Side-chain replacements in a minibinder against an RloB domain-containing protein

The site on this RloB domain-containing protein from Thermoplasmata posed a mixed chemical problem. A largely nonpolar N-terminal loop lay beside a helix end and loop rich in charged residues, so one binder surface faced both. The structures and binding outcomes described here were all computed, with no measured affinities behind them.

Target sequence: MSFYPALPTILIVTEGFTEKNYLERLRERDVGYTVIVKRSPEQRPEKILKYCEAQVRERALDLKTQDAAYCVFDTDYTSEEKLQEILVRAKKKGIRIILSKPCFEVFFLLHFTGNIDSLAVPKDAKEELANYLEGYSETGDYWKKLLPMQQRAIERSRRFAIPDRIDLRKCANGTNIYELFDDIHHRKGKS

Starting binder, an 87-residue helical miniprotein: SEELRKKMKKLADEIIDLYDKIDDEEDEEKKEKLIEEARKKVIELFRRYGGEGLSREDLNLVYTLVQTDFSKYVGITDPEEINKALN

Predicted structure:
């Protein structure tokens, strides 16, 4: 029995089922790296981060070398002070934060439209999304409709990047999800 | 099997707990004993669970712990050298 090098791991911790169900589709058939997607049992950003820390530890991930860990969460209902505390802690731990404002469904909308600035709250995004995904539910399976537009959505998201600023609750709507896809793309080029 | 995975994860958790104790230990003699204990458990983990019967994800945890132990406490990262040390 011979030792073989462990595969680099991308750990993705999500707030909701919407993110988990979509991002799990990135996992299969990749050689040279592993994708693991876990939904946090708690929905608050600080609890999502703590859960991610525990998952990093439980899996013995080395975030300084070959592994990566991401927390994916919405900005709504979190004070600016708490958001900034979470970002500071995540940076100290080497965990990358992917924000979506007002919620992750913004990325789904970017599959169909470039117009997301008028959405004030998560409910607005979900109602607008129902115009493109009939009967939209957070547990529905929309992969067949989303996949053909995925590359377009990723490129659109770059124009809606959430800035590195102290005023995240007042920034324009958007998502930094393209950072995750860039990491995956880079690893595919290396395999 | 699920039973095999649970046994592997239990031993892996023990190794991870030892690494935390090593990181916190200031007494060099006690630290060296903890490192020796962790090494023995890593070798056991590899011998018992490094073969067939586990998913790719679970096998990756086994190999990760071997890599971590040897790089951190022996100073070797080359897979061929690690294989020699495991024998």
């Amino acid at each position: 029995m011979s030792f073989y090098p462990a595969l680099p791991t991308i750990l993705i911790v999500t707030e909701g089922f919407t993110e988990k169900n979509y991002l799990e589709r990135l996992r299969e058939r990749d050689v040279g790296y592993t994708v693991i997607v876990k939904r946090s049992p708690e929905q608050r950003p600080e609890k999502i981060l703590k859960y991610c820390e525990a998952q990093v530890r439980e899996r013995a991930l080395d975030l300084k070398t070959q592994d990566a860990a991401y927390c994916v969460f919405d900005t709504d209902y979190t004070s600016e002070e708490k958001l900034q505390e979470i970002l500071v802690r995540a940076k100290k731990k080497g965990i990358r934060i992917i924000l979506s404002k007002p919620c992750f469904e913004v990325f789904f909308l970017l599959h169909f439209t470039g117009n997301i600035d008028s959405l004030a709250v998560p409910k607005d995004a979900k109602e607008e999304l129902a115009n493109y995904l009939e009967g939209y539910s957070e547990t529905g399976d929309y992969w067949k409709k989303l996949l053909p537009m995925q590359q377009r959505a990723i490129e659109r998201s770059r124009r809606f990047a959430i800035p590195d600023r102290i005023d995240l609750r007042k920034c324009a709507n958007g998502t930094n999800i393209y950072e995750l896809f860039d990491d995956i793309h880079h690893r595919k080029g290396k395999s | 099997s699920e039973e095999l995975r649970k046994k592997m994860k239990k031993l892996a958790d023990e190794i991870i707990d030892l690494y935390d104790k090593i990181d916190d230990e200031e007494d060099e003699e006690k630290k060296e004993k903890l490192i020796e204990e962790a090494r023995k458990k890593v070798i056991e983990l590899f011998r018992r669970y490094g073969g067939e019967g586990l998913s790719r994800e679970d096998l990756n945890l086994v190999y990760t712990l071997v890599q971590t132990d040897f790089s951190k406490y022996v100073g070797i990262t080359d897979p061929e050298e690690i294989n020699k040390a495991l024998n």

Each round made one replacement in the best design so far, called the reference, and compared the variant with it.

In round 1, L61D was predicted to loosen the binder's grip greatly. Leu61, in the binder's third helix, had rested against target Arg59, and the variant yielded no reliable pose. Although aspartate can pair with arginine, this position probably needed nonpolar contact with the arginine's hydrocarbon stem.

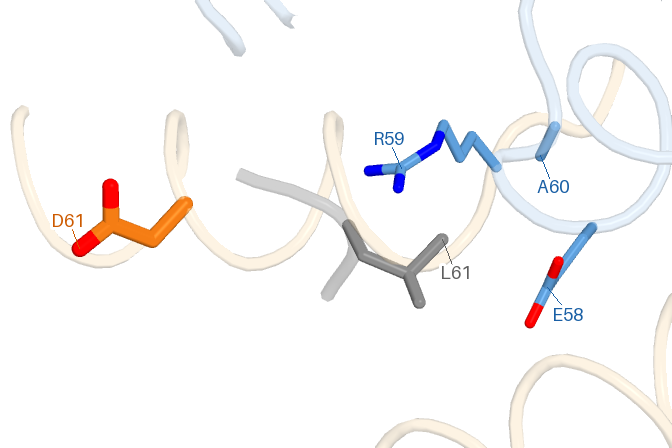
L61D laid onto the earlier pose near target Glu58, Arg59 and Ala60, with the old side chain gray, the new one orange and target residues blue. Only one of the repeated predictions is pictured each time, with dashes for its possible hydrogen bonds; the text goes by what most predictions agree on, which may be fewer bonds.

In round 2, N60F was a large step backward in predicted binding. Binder Asn60, also in helix 3, had touched target Ala6 and Leu7 and hydrogen-bonded to Thr9 and the Leu7 backbone. Phenylalanine is bulkier and cannot form those bonds, which may explain why the complex could not be modelled with confidence.

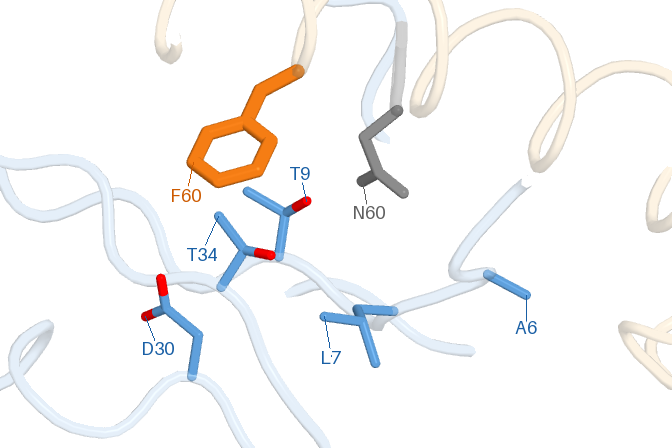
N60F near target Ala6, Leu7, Thr9, Asp30 and Thr34.

The computed effect of I82Y in round 3 was negative. Ile82, in the binder's fourth helix, was among the residues surrounding target Phe3. No dependable pose emerged with tyrosine, whose ring may have crowded that space.

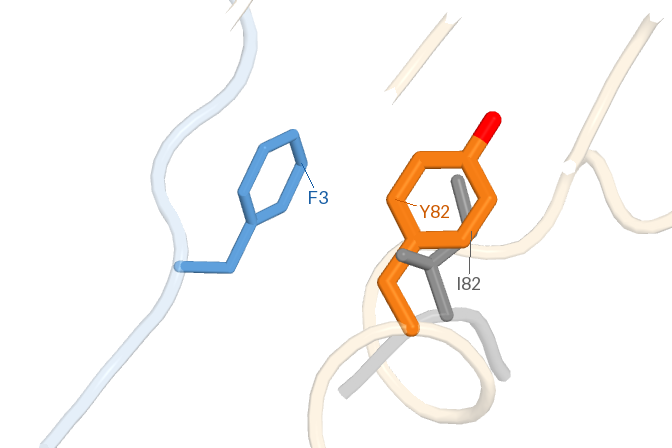
I82Y beside target Phe3.

Round 4 flagged I16V as a predicted affinity loss. Ile16, in the binder's first helix, had lain against target Arg57 and Glu58, whereas the variant's placement was uncertain. Valine, one carbon smaller, perhaps fell short of those side chains.

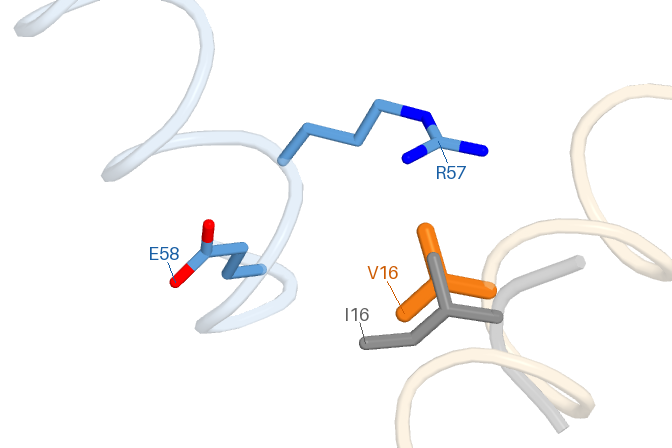
I16V near target Arg57 and Glu58.

D69Q, in round 5, was expected to leave the binder holding about as tightly. Neither residue at this helix 3 position made steady contact with the target. Binder Asn60 lost its contact with target Ala6, and binder Pro79 with target Phe3, at no evident cost. The starting design remained the reference.

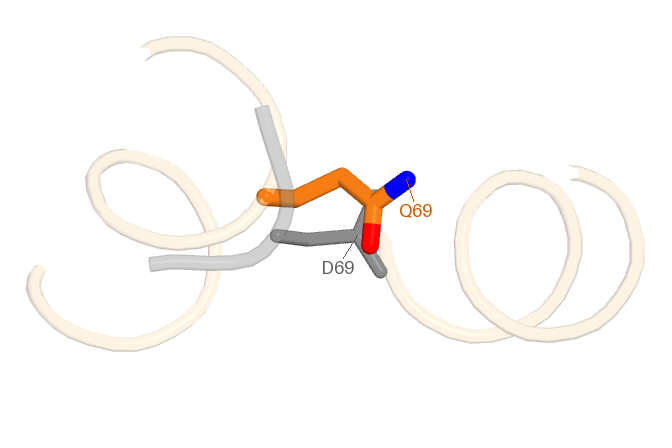
D69Q, with no target residue close enough to be drawn.

In round 6, the E57W variant underperformed the reference in modelled binding. Glu57, in binder helix 3, had touched target Ile36 and formed a salt bridge with target Arg59. Tryptophan removed the charge and added bulk, and either change could account for the unresolved pose.

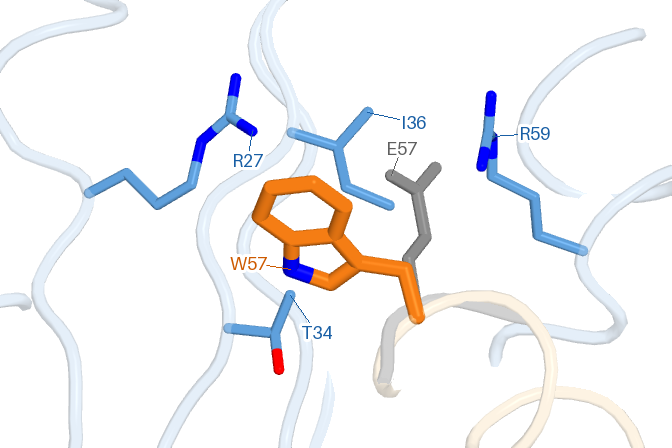
E57W near target Arg27, Thr34, Ile36 and Arg59.

With Y63M, in round 7, the binder was predicted to grip more tightly. Methionine at this helix 3 position covered target Phe3, Tyr4 and Ala6, as tyrosine had, while binder Leu86 lost touch with Phe3. The contacts did not explain the gain, though a flexible side chain may fit the loop more easily than a rigid ring. Y63M was carried forward.

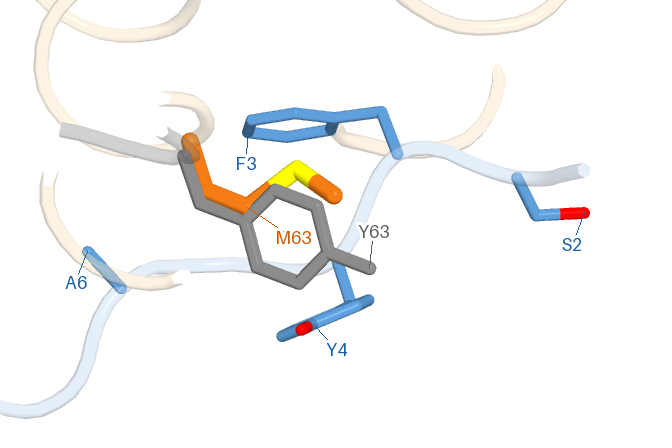
Y63M against target Ser2, Phe3, Tyr4 and Ala6.

L61I, in round 8, was an improvement in predicted binding and joined the reference. Isoleucine preserved the leucine's contact with target Arg59. Elsewhere, binder Arg5 and Lys9 gained salt bridges to target Glu58, Lys9 also bonded to its backbone, and binder Thr64 drew away from target Ala60. The branched side chain may have seated the binder differently while supplying the nonpolar surface that aspartate lacked.

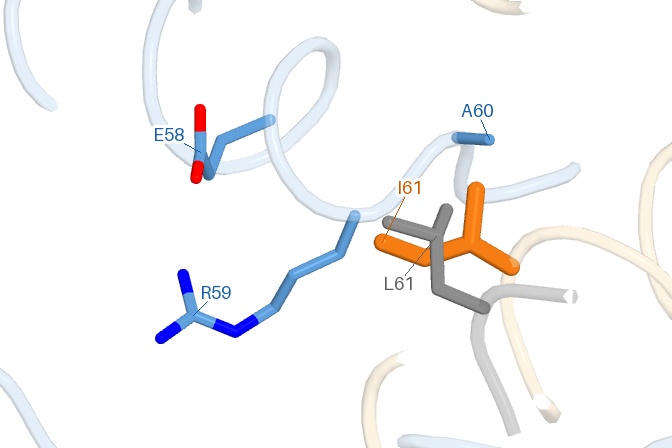
L61I near target Glu58, Arg59 and Ala60.

The modelled effect of F46Y in round 9 was strongly negative. Like the phenylalanine in binder helix 2, tyrosine lay against target Met1, Ser2 and Phe3, and it added a hydrogen bond to the Phe3 backbone. However, binder Lys9 lost its bond to the target Glu58 backbone, and binder Thr68 its contact with target Asp62. Accommodating the hydroxyl may have displaced the binder.

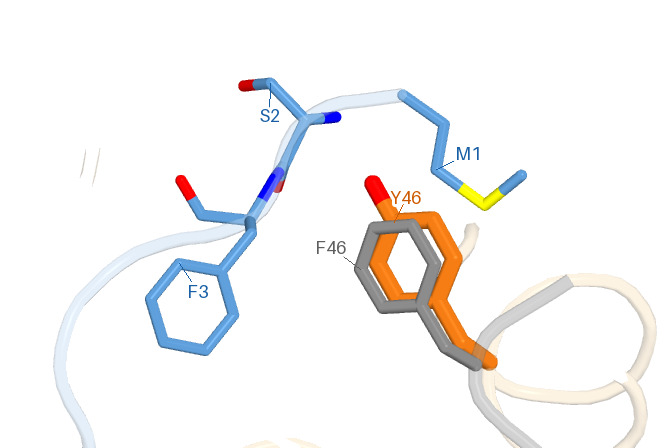
F46Y against target Met1, Ser2 and Phe3.

Round 10 applied N60F to the updated reference and flagged a large predicted affinity loss. Binder Asn60 had still touched target Ala6 and Leu7 and bonded to the Leu7 backbone. Phenylalanine again gave no trustworthy pose, suggesting that the changes at binder positions 61 and 63 had not made this spot suitable for a ring.

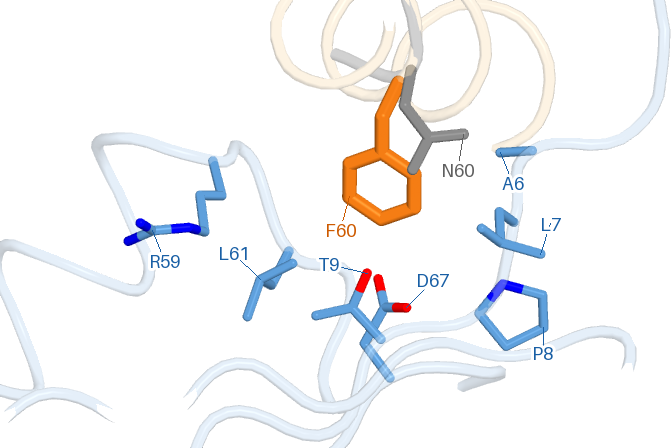
N60F laid onto the earlier pose near target Ala6, Leu7, Pro8, Thr9, Arg59, Leu61 and Asp67.

The reversion M63Y, in round 11, was expected to leave the binder holding far less tightly. Tyrosine kept methionine's contacts with target Phe3, Tyr4 and Ala6 and bonded to the Ser2 backbone. As with F46Y, binder Lys9 lost its backbone bond to target Glu58, and binder Thr68 left target Asp62. A new bond at the N-terminal loop again appeared to come at the expense of more distant contacts.

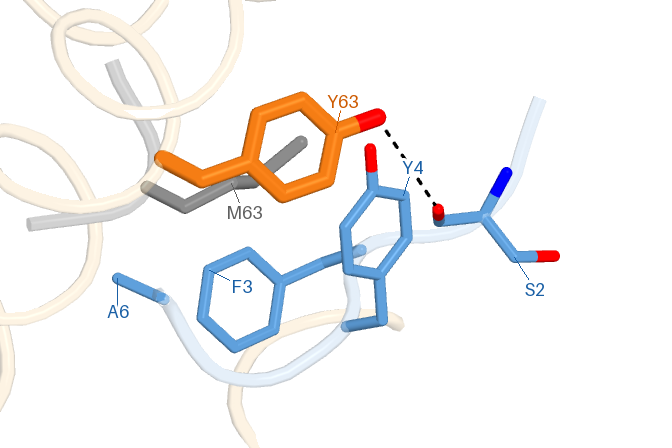
M63Y against target Ser2, Phe3, Tyr4 and Ala6.

In round 12, the T64R variant outperformed the reference in computed binding and replaced it. Threonine, in binder helix 3, had only grazed the target. Arginine lay along target Ala6, Ala60 and Leu61 and hydrogen-bonded to Thr9 and the Arg59 backbone, probably helping by bridging the two parts of the site. Binder Asp23 gained a salt bridge with target Lys64, binder Asn60 traded target Leu7 for a bond to Tyr4, and binder Ile16 left target Ala60.

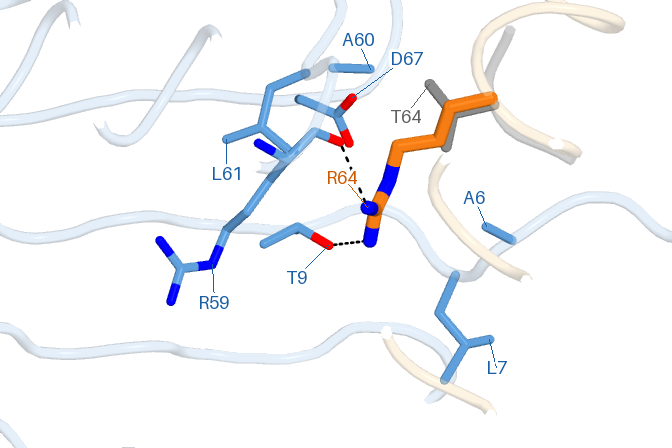
T64R among target Ala6, Leu7, Thr9, Arg59, Ala60, Leu61 and Asp67.

With R64Y, in round 13, the binder was predicted to grip far more loosely. Tyrosine retained arginine's nonpolar contacts, reached target Gln66 and bonded to Asp67, but gave up the bonds to Thr9 and Arg59. Despite some gains elsewhere, binder Asp13 lost its links to target Arg57, and binder Lys9 its bond to the target Glu58 backbone. Filling the space was apparently insufficient without arginine's particular hydrogen bonds.

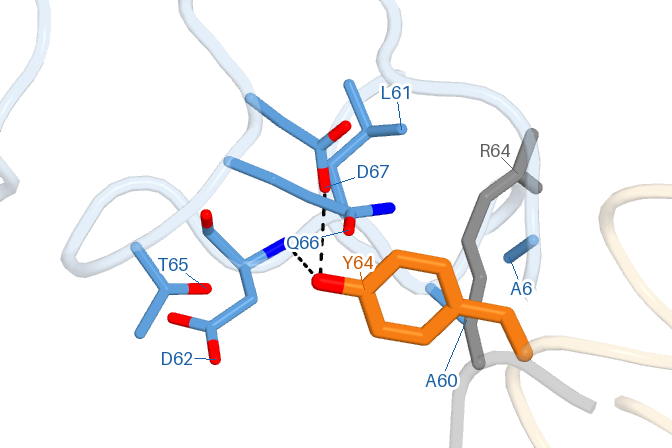
R64Y near target Ala6, Ala60, Leu61, Asp62, Thr65, Gln66 and Asp67.

I16L, in round 14, was neither a gain nor a loss in predicted binding and was not retained. Leucine rested on target Arg57 as isoleucine had, and binder Asp20 gained a salt bridge to that arginine. Together with the valine result, this suggested that size mattered more here than branching.

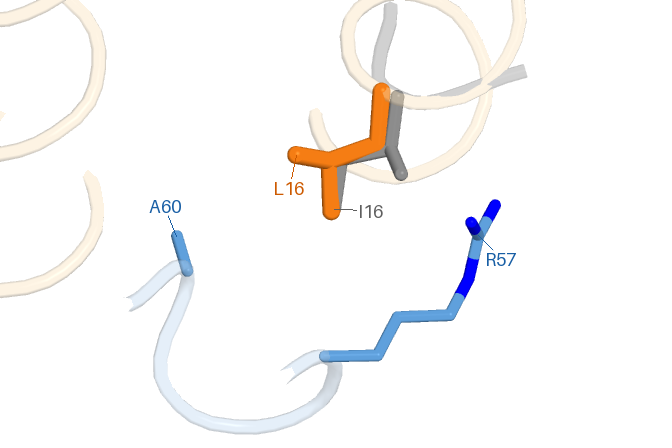
I16L near target Arg57 and Ala60.

The computed effect of T68Y in round 15 was negative. Thr68, in binder helix 3, had hydrogen-bonded to target Asp62, which tyrosine merely leaned against. Binder Arg47 reached target Met1, but binder Lys9 lost its backbone bond to target Glu58, and binder Asp23 its salt bridge to target Lys64. The ring was probably too large to preserve this polar arrangement.

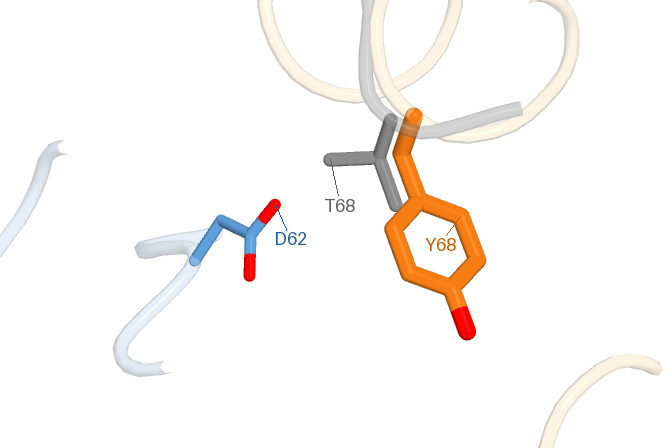
T68Y beside target Asp62.

Round 16 flagged N60E as a large predicted affinity loss. Binder Asn60 had bonded to target Tyr4 and touched Ala6, whereas glutamate only brushed Ala6. Binder Thr68 also lost its bond to target Asp62, and binder Lys72 moved away from the like-charged target Lys64. Given the phenylalanine results, this position seemed to need a small, neutral hydrogen-bonding group.

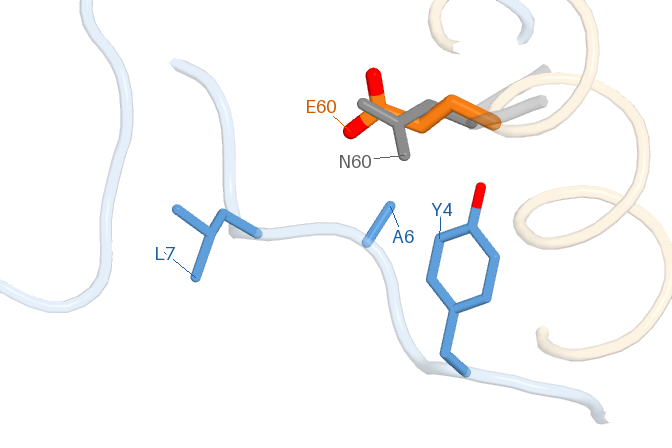
N60E near target Tyr4, Ala6 and Leu7.

K9Y, in round 17, was expected to leave the binder holding much less tightly. Lys9, in binder helix 1, had engaged both the carboxylate and the backbone of target Glu58, which tyrosine scarcely reached. The salt bridges from binder Arg5 to target Glu58 and binder Asp23 to target Lys64 also disappeared, although binder Asp20 paired with target Arg57. The lysine's charge probably helped anchor this helix.

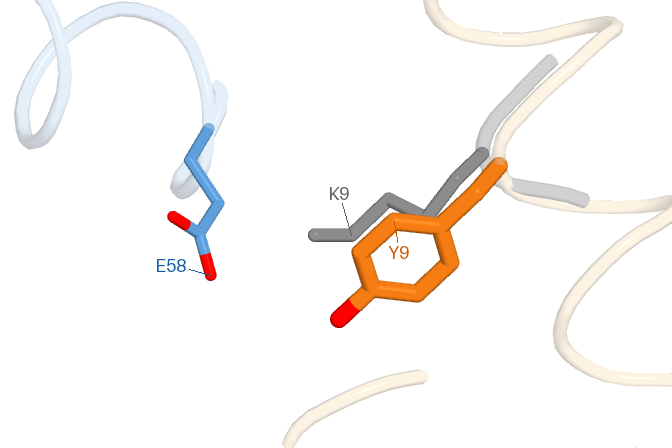
K9Y beside target Glu58.

In round 18, the F46M variant paralleled the reference in modelled binding and was not retained. Methionine made the same contacts as phenylalanine with target Met1, Ser2 and Phe3. An aromatic ring thus seemed unnecessary, and the earlier loss with tyrosine more likely arose from its hydroxyl.

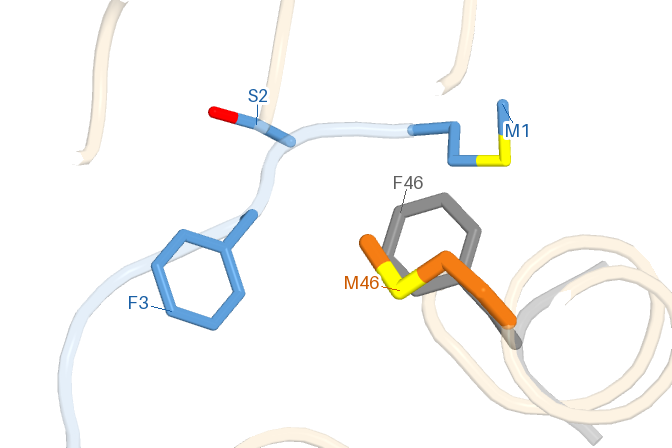
F46M against target Met1, Ser2 and Phe3.

The best design overall carried L61I+Y63M+T64R. It had a confidently modelled interface and was predicted to bind far better than the starting design.

Final sequence: SEELRKKMKKLADEIIDLYDKIDDEEDEEKKEKLIEEARKKVIELFRRYGGEGLSREDLNIVMRLVQTDFSKYVGITDPEEINKALN

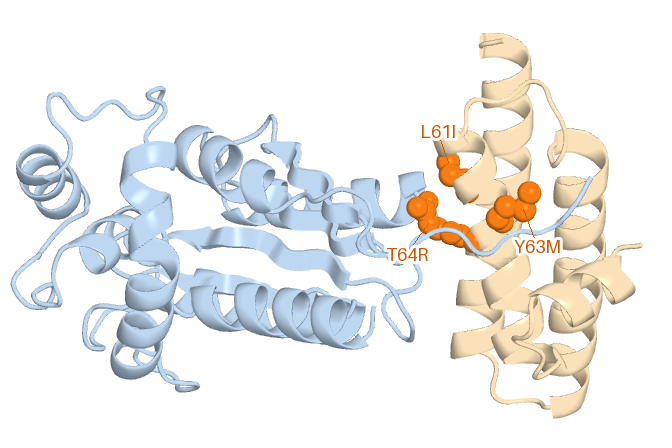
The final complex, with the target pale blue, the binder pale orange and the side chains that differ from the start as orange spheres.

The predictions favored a mostly nonpolar enclosure for target Phe3, built from binder Phe46, Met63, Val66, Gln67, Pro79, Ile82 and Leu86, with Asn83 bonding to its backbone. Position 46 accepted phenylalanine or methionine, and position 63 preferred methionine. At the charged patch, they favored isoleucine at binder position 61 against target Arg59, and isoleucine or leucine at 16 against target Arg57. Complementary charges completed this patch, with binder Arg5 and Lys9 facing target Glu58 and binder Asp13 and Asp17 facing target Arg57. Nearby, the models favored hydrogen bonds from a long arginine at binder position 64, a compact asparagine at 60 and a threonine at 68.

The replacements to avoid, on these predictions, were acids at binder positions 60 and 61, valine at 16, bulky rings at 57 and 60, and tyrosine at 9, 46, 63, 64, 68 and 82, even where it offered a new hydrogen bond.